# Designing a minibinder against a bacterial nucleoside 2-deoxyribosyltransferase

Target, nucleoside 2-deoxyribosyltransferase: MKRKIYLATSWKNEEQPLLVNILREENHEVYDFRHPSATNNGFRWTDVSKNYKEWTPAEYTFALSDPIAQRGFGYDKAGLDWCDTCVLLLPCGRSAHLEAGYARGKGKELFILLREQGFEPELMYLFANSIVTTIENLVKVLG

Starting binder: SRELLERILRITIRHLEGAIQILQDPNVDYDDGEAPGPGAQGIARVARYSELIVDLRRKIRAL

Modelled complex:
């Protein structure tokens, strides 16, 4: 079964490029947020401001109007709307969880891949169609 | 299944081999001279990936 997968995880998750490769080798289309297009290498807050870590909530809220932030969000939103399947790869942060929740709320299938590093229980993962702990089992449930 | 697991392990090996080639290529040039994020060293990554490849090949042989 060929799926259109939105792969949601953190920039810090070193397994992301490997998982993109595995899913594509298994004949799926994959949205890679690190490379949304040939000319786009992903969104970074430093593209908006060198001092983003020091923002107040008001400064952050205003910064969301920046064309760079709007464009970055637009690519990810289009990927989420395009997909039929979201894969949430742990560990990851708040953004990936919001993406998973949005996809599931829009009626897309959601699969969660848990890893032992940094694991903490989370009740809301019950939104997922399946929760797996190995890449082999992820590939199986996606097929 | 044994066949699926072997395929995943072989894809993982190819991925790690490619990552090692990039880390060791003196002609690879990035516009940004500094990698973001703390503490990664290319030499340590090459060593870690090489050990992982050996372990993965051993696991395939044991299937």
């Amino acid at each position: 079964m060929k799926r259109k997968i939105y792969l949601a995880t953190s920039w810090k998750n070193e397994e992301q490029p490997l998982l993109v490769n595995i899913l594509r080798e298994e004949n799926h289309e994959v949205y890679d947020f690190r490379h949304p297009s040939a000319t786009n290498n992903g969104f970074r807050w430093t593209d908006v401001s060198k001092n983003y870590k020091e923002w107040t909530p008001a400064e952050y809220t205003f910064a969301l109007s920046d064309p760079i932030a709007q464009r970055g969000f637009g690519y990810d939103k289009a990927g989420l709307d395009w997909c039929d399947t979201c894969v949430l790869l742990l560990p990851c942060g708040r953004s990936a969880h919001l993406e998973a929740g949005y996809a599931r709320g829009k009626g897309k299938e959601l699969f969660i891949l848990l890893r032992e590093q940094g694991f903490e229980p989370e009740l809301m993962y019950l939104f997922a169609n399946s929760i797996v702990t190995t890449i082999e089992n992820l590939v199986k449930v996606l097929g | 299944s044994r066949e699926l697991l072997e395929r995943i392990l072989r894809i993982t090996i190819r991925h790690l081999e490619g990552a090692i080639q990039i880390l060791q290529d003196p002609n690879v040039d990035y516009d940004d001279g500094e990698a973001p994020g703390p503490g990664a060293q290319g030499i340590a990554r090459v060593a870690r990936y090489s050990e992982l490849i050996v372990d993965l090949r051993r696991k395939i042989r044991a299937l």

All structures and binding effects described here are computed, and none has been measured.

## The first helix

The first design mutates binder Ser1 to Ala, Arg7 to Met and Ile11 to Val. Originally, the Ser1 backbone hydrogen-bonds to target Glu136, Arg7 forms a salt bridge with target Glu26, and Ile11 rests against target Ile22 and Glu25. Predicted binding deteriorates relative to the start, and no reliable pose emerges. Removing a charge and trimming a hydrophobic side chain could both contribute.

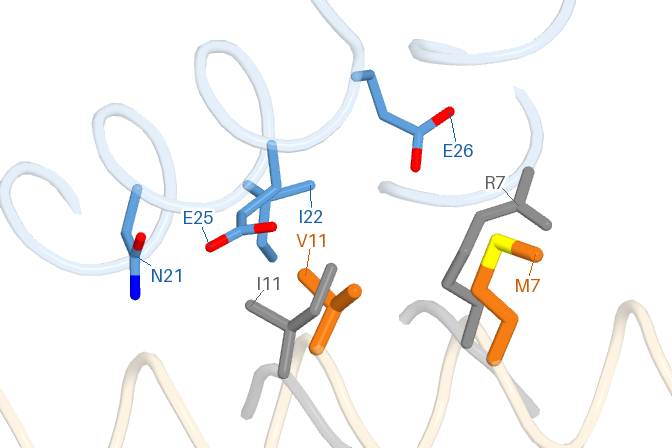
Ile11 to Val and Arg7 to Met, overlaid on the earlier pose near target Ile22, Glu25 and Glu26, with old side chains gray, new ones orange and target residues blue. Throughout, dashed lines are the polar contacts of just the one model drawn; some don't hold up in repeat predictions, and the text doesn't count them.

Binder His15, which lies against target Pro17 and Leu18, is next mutated to Ile. Under this mutation, predicted affinity goes down and the binder's placement becomes uncertain. Although these neighbors are nonpolar, the site may prefer a flat ring with polar atoms to a branched hydrocarbon.

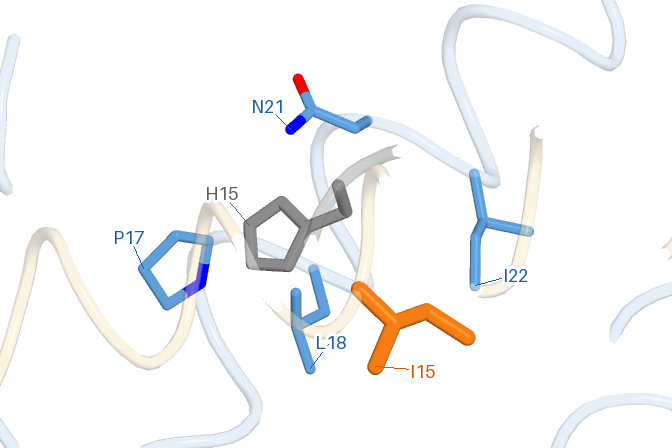
His15 to Ile beside target Pro17, Leu18, Asn21 and Ile22.

Mutating binder Arg7 to Ala tests the partner of target Glu26 on its own. The expectation is that binding weakens, again without a dependable pose. Neither Ala nor the earlier Met can pair with a carboxylate, which suggests that the salt bridge helps position the helix.

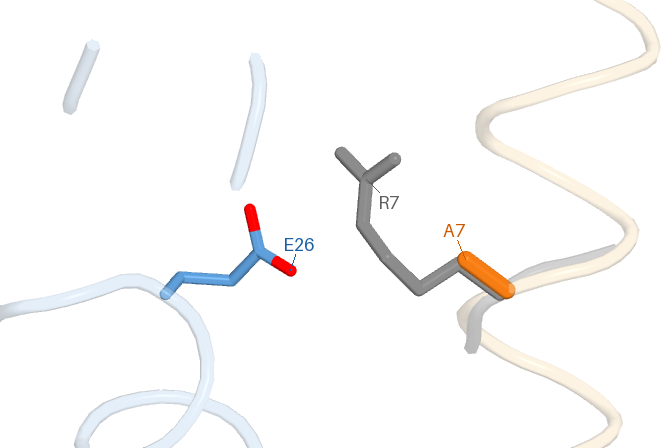
Arg7 to Ala, overlaid on the earlier pose near target Glu26.

Binder Ile8, nestled against target Ile135 and Glu136, becomes Arg. The computed result is weaker binding, with no convincing arrangement of the two chains. Despite the nearby glutamate, this position probably needs hydrophobic packing, for which a long, charged side chain is poorly suited.

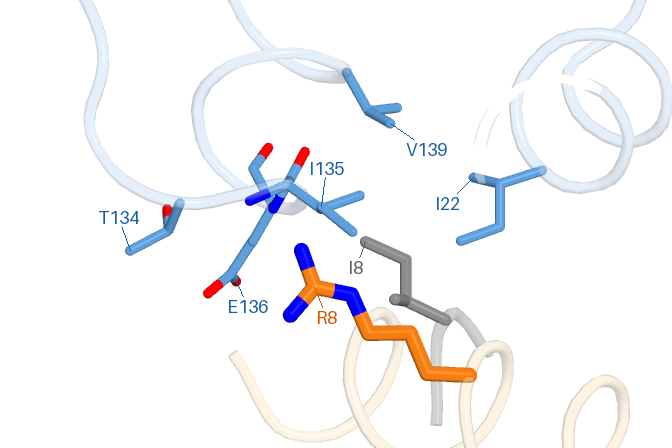
Ile8 to Arg, overlaid on the earlier pose near target Ile22, Ile135, Glu136 and Val139.

The next design mutates binder Arg14, which only grazes target Glu25, to Trp. Predicted binding improves greatly, and this design replaces the start as the running best. Trp14 itself makes no persistent contact with the target. Instead the pose shifts: binder Ile8 reaches target Ile22, binder Ile11 reaches target Asn21, and Ala35 in the binder's loop meets target Trp11, while binder Ser1 loses its hydrogen bond. The effect seems indirect, and the contacts do not show how Trp causes it.

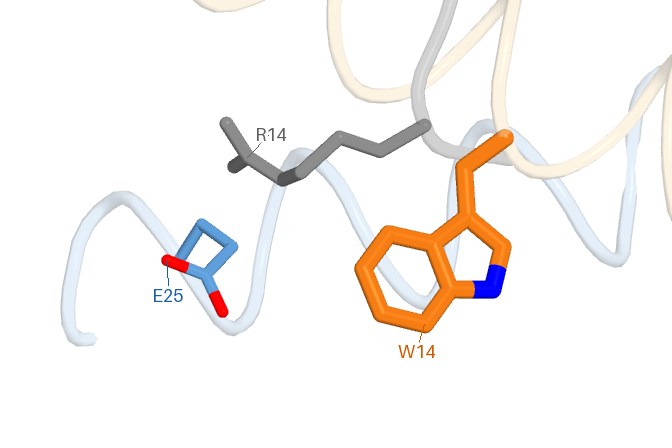
Arg14 to Trp near target Glu25.

## The loop and its flanking helices

With Trp14 in place, binder Leu4 is mutated to Arg, Ala35 to Thr and Arg48 to Asn. Leu4 touches target Glu136, Val139 and Lys140, Ala35 touches target Trp11 and Arg44, and Arg48 forms a salt bridge with target Glu15. Modelled affinity falls steeply. In a shifted pose, binder Arg4 takes over target Glu26 from Arg7, and binder Ile8 leaves target Ile135. Binder Thr35 moves to target Lys12, and Asn48 to target Arg115. The new charge may draw the first helix off its hydrophobic seat, although the mutations cannot be judged separately.

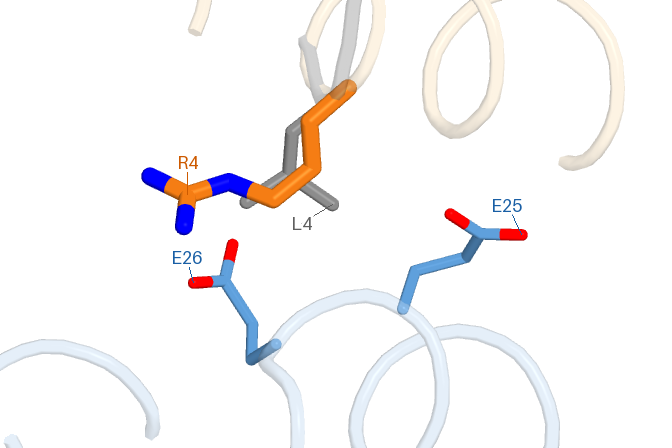
Leu4 to Arg near target Glu25 and Glu26, with the old binder overlaid on the new pose.

Another design mutates binder Gly33 to Pro, Ala35 to Arg and Leu52 to Ile. Gly33 merely brushes target Lys12, Ala35 lies against target Trp11 and Arg44, and Leu52 against target Glu15. Binding is expected to strengthen, so all three mutations pass into the running best.

Binder Pro33 now touches target Thr46, and its backbone hydrogen-bonds to target Lys53. Binder Arg35 keeps Ala's partners and adds a hydrogen bond to the backbone of target Phe43, despite sharing the charge of target Arg44. Nearby, binder Asp32 forms a salt bridge with that arginine, and binder Glu34 bonds to the backbone of target Trp45. Binder Pro36 leaves target Trp11, while Ile52 stays on target Glu15. Proline may stiffen the loop as arginine anchors it, but the gain belongs to the set.

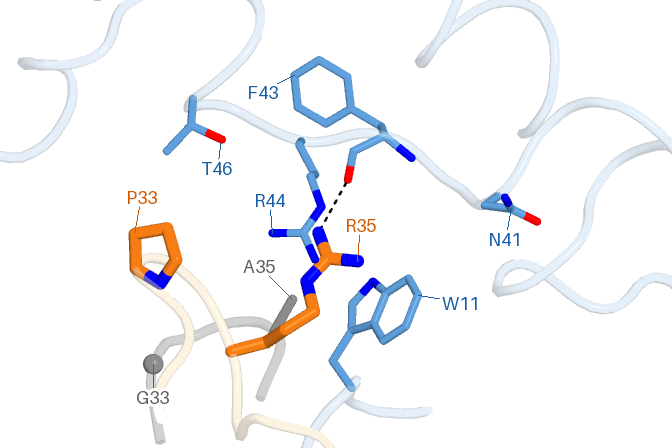
Ala35 to Arg and Gly33 to Pro among target Trp11, Phe43, Arg44 and Thr46.

From this running best, binder Leu4 goes to Lys, Arg7 to Leu and Arg35 to Tyr. These residues meet, respectively, the target's Val139 patch, its Glu26, and its Trp11, Phe43 and Arg44. The calculation gives much weaker binding. Binder Lys4 turns to target Glu26, as Arg4 does in the earlier design, and Leu7 hardly engages. Binder Tyr35 hydrogen-bonds to the backbone of target Trp45 in place of Phe43, while binder Asp32 loses its salt bridge and Pro33 its hold on target Thr46 and Lys53. Disturbance of both helix and loop probably contributes.

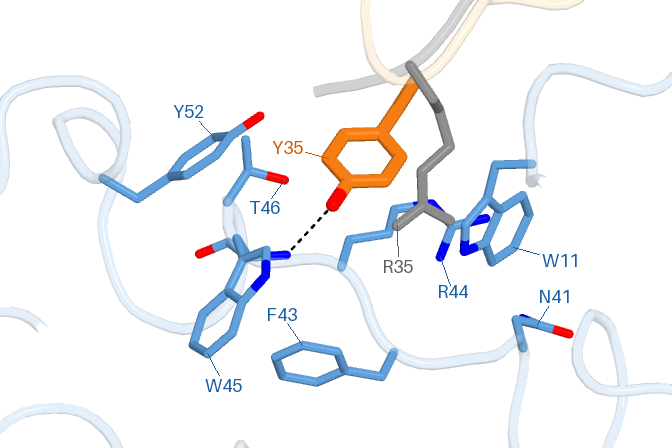
Arg35 to Tyr among target Trp11, Phe43, Arg44, Trp45 and Thr46.

In the second helix, binder Tyr49 hydrogen-bonds to the backbone of target Glu14 and leans on target Leu18. After its mutation to Pro, predicted binding deteriorates sharply and no trustworthy pose remains. Proline lacks both the ring's reach and its hydroxyl, and probably distorts the helix as well.

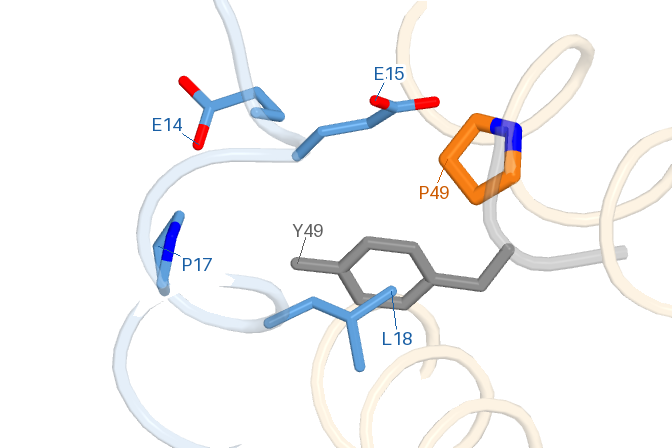
Tyr49 to Pro, overlaid on the earlier pose near target Glu14, Glu15, Pro17 and Leu18.

The following design mutates binder His15 to Asn, Glu34 to Asp and Arg35 to Asp. By now His15 also hydrogen-bonds to target Asn21. Glu34 touches target Arg44, Trp45 and Tyr52 and hydrogen-bonds to target Trp45 and Thr46, while Arg35 bonds to target Phe43. Computed affinity drops heavily, and the binder cannot be placed with confidence. The shorter side chains may fail to reach these partners, though no single mutation can be blamed.

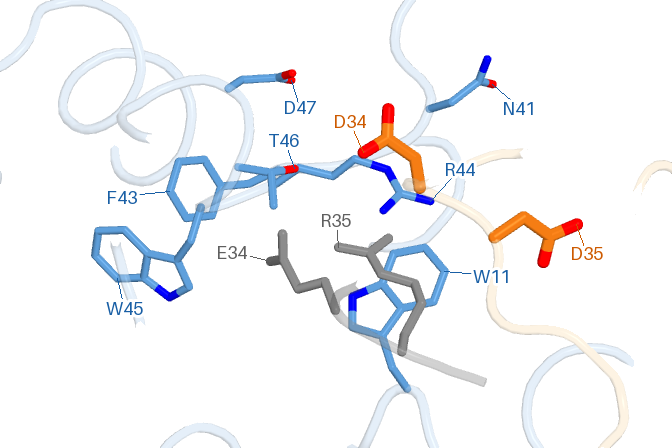
Glu34 to Asp and Arg35 to Asp, overlaid on the earlier pose near target Trp11, Phe43, Arg44, Trp45 and Thr46.

Binder Gln41 is then mutated to Arg, Arg48 to Phe and Tyr49 to Phe. Gln41 touches target Glu14, Arg48 pairs with target Glu15, and Tyr49 contacts target Glu14 and Leu18. The prediction is that binding weakens greatly. Binder Arg41 gains a salt bridge to target Glu14, but the phenylalanines keep only packing contacts, and the loop loses hydrogen bonds to target Lys53 and Trp45. The new charge pair apparently cannot compensate for the lost polar interactions.

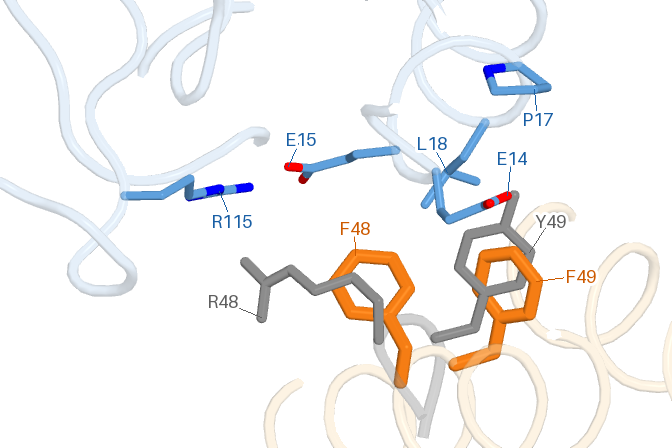
Tyr49 to Phe and Arg48 to Phe near target Glu14, Glu15, Leu18 and Arg115.

Binder Arg35, with its packing against target Trp11 and Arg44 and its hydrogen bond to target Phe43, is mutated alone to Phe. The computed outcome is weaker binding. The ring preserves the packing but cannot donate the hydrogen bond, and binder Pro36 leaves target Lys12. That bond seems worth more than relief from the neighboring positive charge.

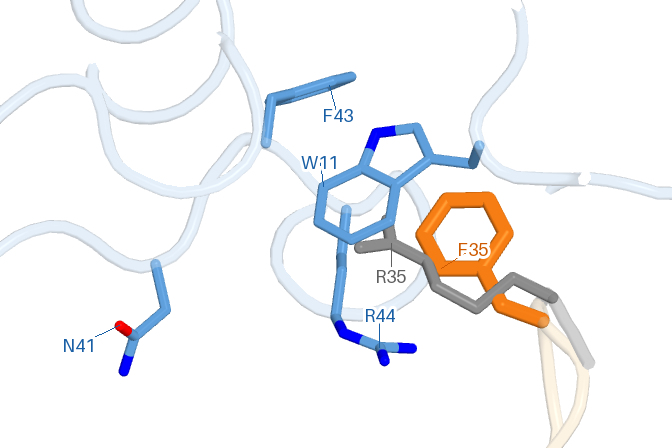
Arg35 to Phe beside target Trp11, Phe43 and Arg44.

## Charged residues of the second helix

Binder Lys59, which forms a salt bridge with target Glu136, is mutated to Asn. Predicted binding remains comparable, and the running best keeps Lys. Asn59 hydrogen-bonds to the same glutamate, so a neutral polar partner appears sufficient.

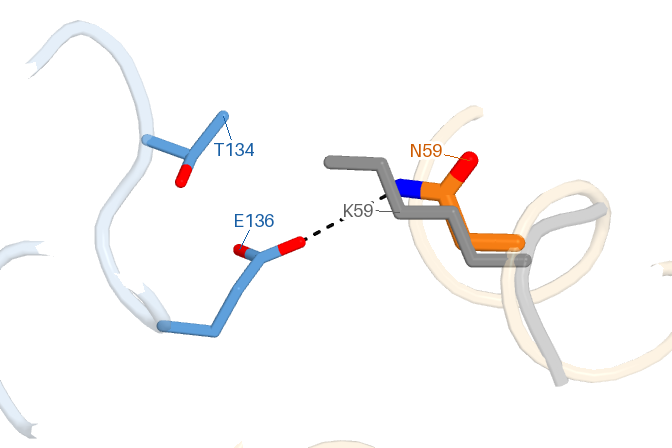
Lys59 to Asn near target Thr134 and Glu136.

Binder Arg45 pairs with target Glu14 while lying close to the like charge of target Arg34. Under mutation to Lys, modelled affinity holds steady, and the running best is unchanged. Lys45 still touches target Glu14 but loses both the salt bridge and the close approach to target Arg34, effects that may cancel.

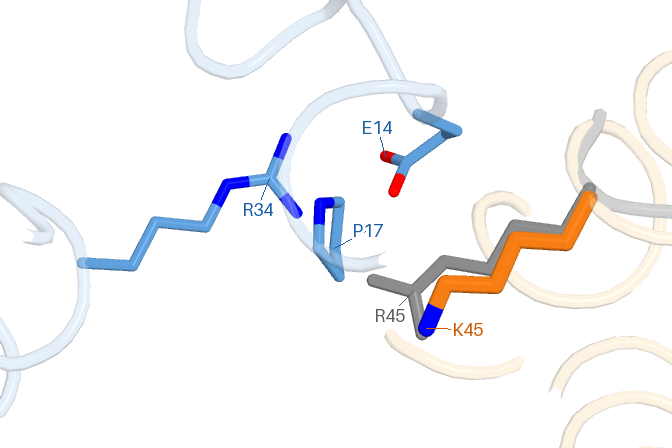
Arg45 to Lys near target Glu14, Pro17 and Arg34.

## The loop and the start of the second helix

Binder Arg35, the contact for target Trp11, Phe43 and Arg44, is now mutated to Gly. Binding is expected to weaken severely. Gly35 has no lasting contact, binder Pro33 loses its bond to target Lys53, and binder Glu34 no longer packs against target Arg44 and Trp45. A new salt bridge from binder Asp31 to target Arg44 does not make up for this. The larger loss than with Phe suggests that bulk here supports the whole loop, and glycine's flexibility may add to the cost.

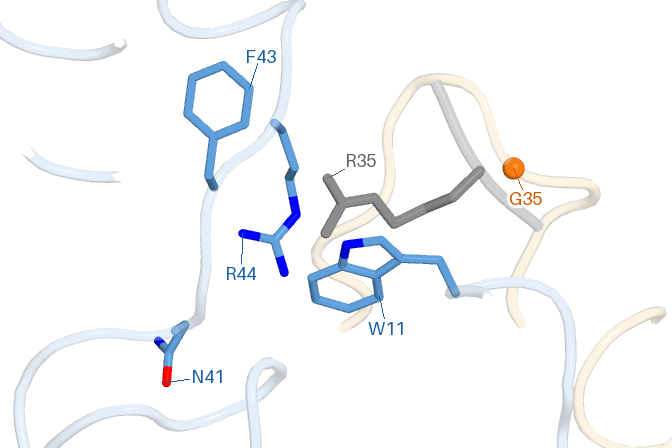
Arg35 to Gly beside target Trp11, Phe43 and Arg44.

A further design mutates binder Glu34 to Phe, Arg45 to Met and Leu56 to Met. Glu34 hydrogen-bonds to target Trp45 and Thr46, Arg45 pairs with target Glu14, and Leu56 scarcely reaches target Glu136. Computed binding is far weaker. Binder Phe34 retains only target Arg44, Met45 moves to target Pro17, and Met56 stays marginal. Since Lys45 forgoes the salt bridge at little cost, the lost hydrogen bonds of Glu34 are a plausible cause, though not an isolated one.

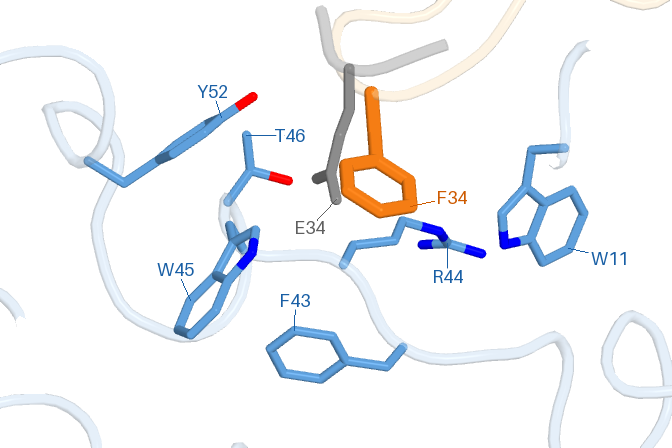
Glu34 to Phe among target Arg44, Trp45, Thr46 and Tyr52.

Binder Pro38, at the start of the second helix, has no consistent target contact and is mutated to Val. Predicted binding deteriorates greatly. Val38 makes no regular contact either, yet binder Asp32 loses its salt bridge and Pro33 lets go of target Thr46 and Lys53. Proline presumably fixes the backbone geometry that presents the loop.

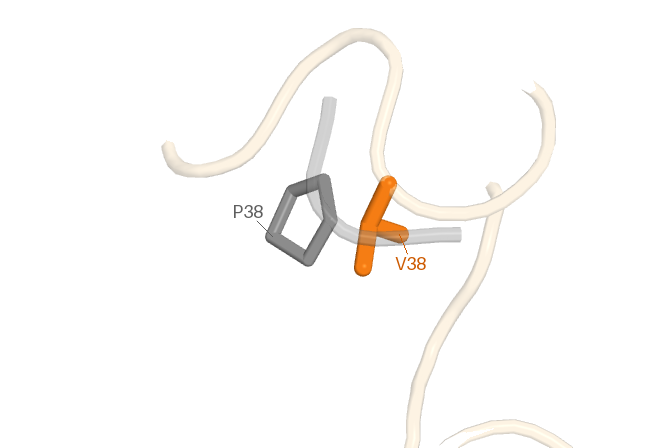
Pro38 to Val, with no target residue close enough to be drawn.

## What the target wants from a binder

The best design overall carries Arg14 to Trp, Gly33 to Pro, Ala35 to Arg and Leu52 to Ile, and is predicted to bind far better than the start.

Its sequence is: SRELLERILRITIWHLEGAIQILQDPNVDYDDPERPGPGAQGIARVARYSEIIVDLRRKIRAL

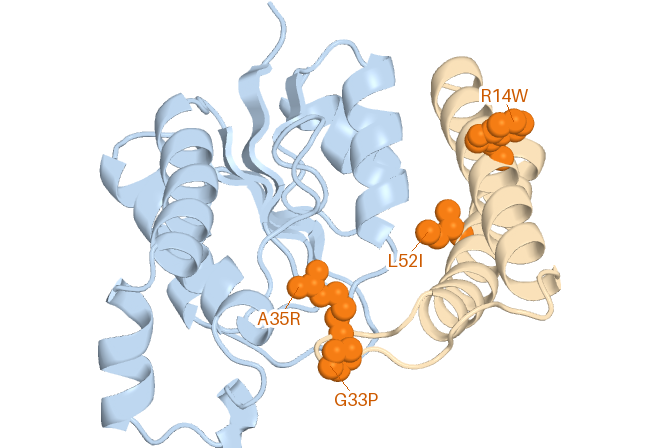
The whole final complex, with the target pale blue, the binder pale orange and side chains that differ from the start as orange spheres.

On the binder's first helix, the predictions favor hydrophobic side chains at positions 4, 8 and 11, facing target Ile22, Ile135 and Val139. They also favor Arg7 opposite target Glu26 and His15 beside target Pro17, Leu18 and Asn21. In the loop, they favor Asp32 for target Arg44, a rigid Pro33, Glu34 for hydrogen bonds to target Trp45 and Thr46, and a long hydrogen-bond donor, Arg35, between target Trp11 and Phe43. On the second helix, Arg48 and Tyr49 suit the target's Glu14, Glu15 and Leu18, whereas position 45 tolerates Lys and position 59 tolerates Asn. The evidence for positions 4, 11, 33, 34 and 48 comes from combined mutations, and that for Asp32 from contacts alone.

The predictions disfavor positive charge at binder positions 4 and 8, Phe or Gly at 35, and Pro at 49. Binder Trp14 and Pro38 are both worth keeping, since each matters to computed binding without steadily touching the target.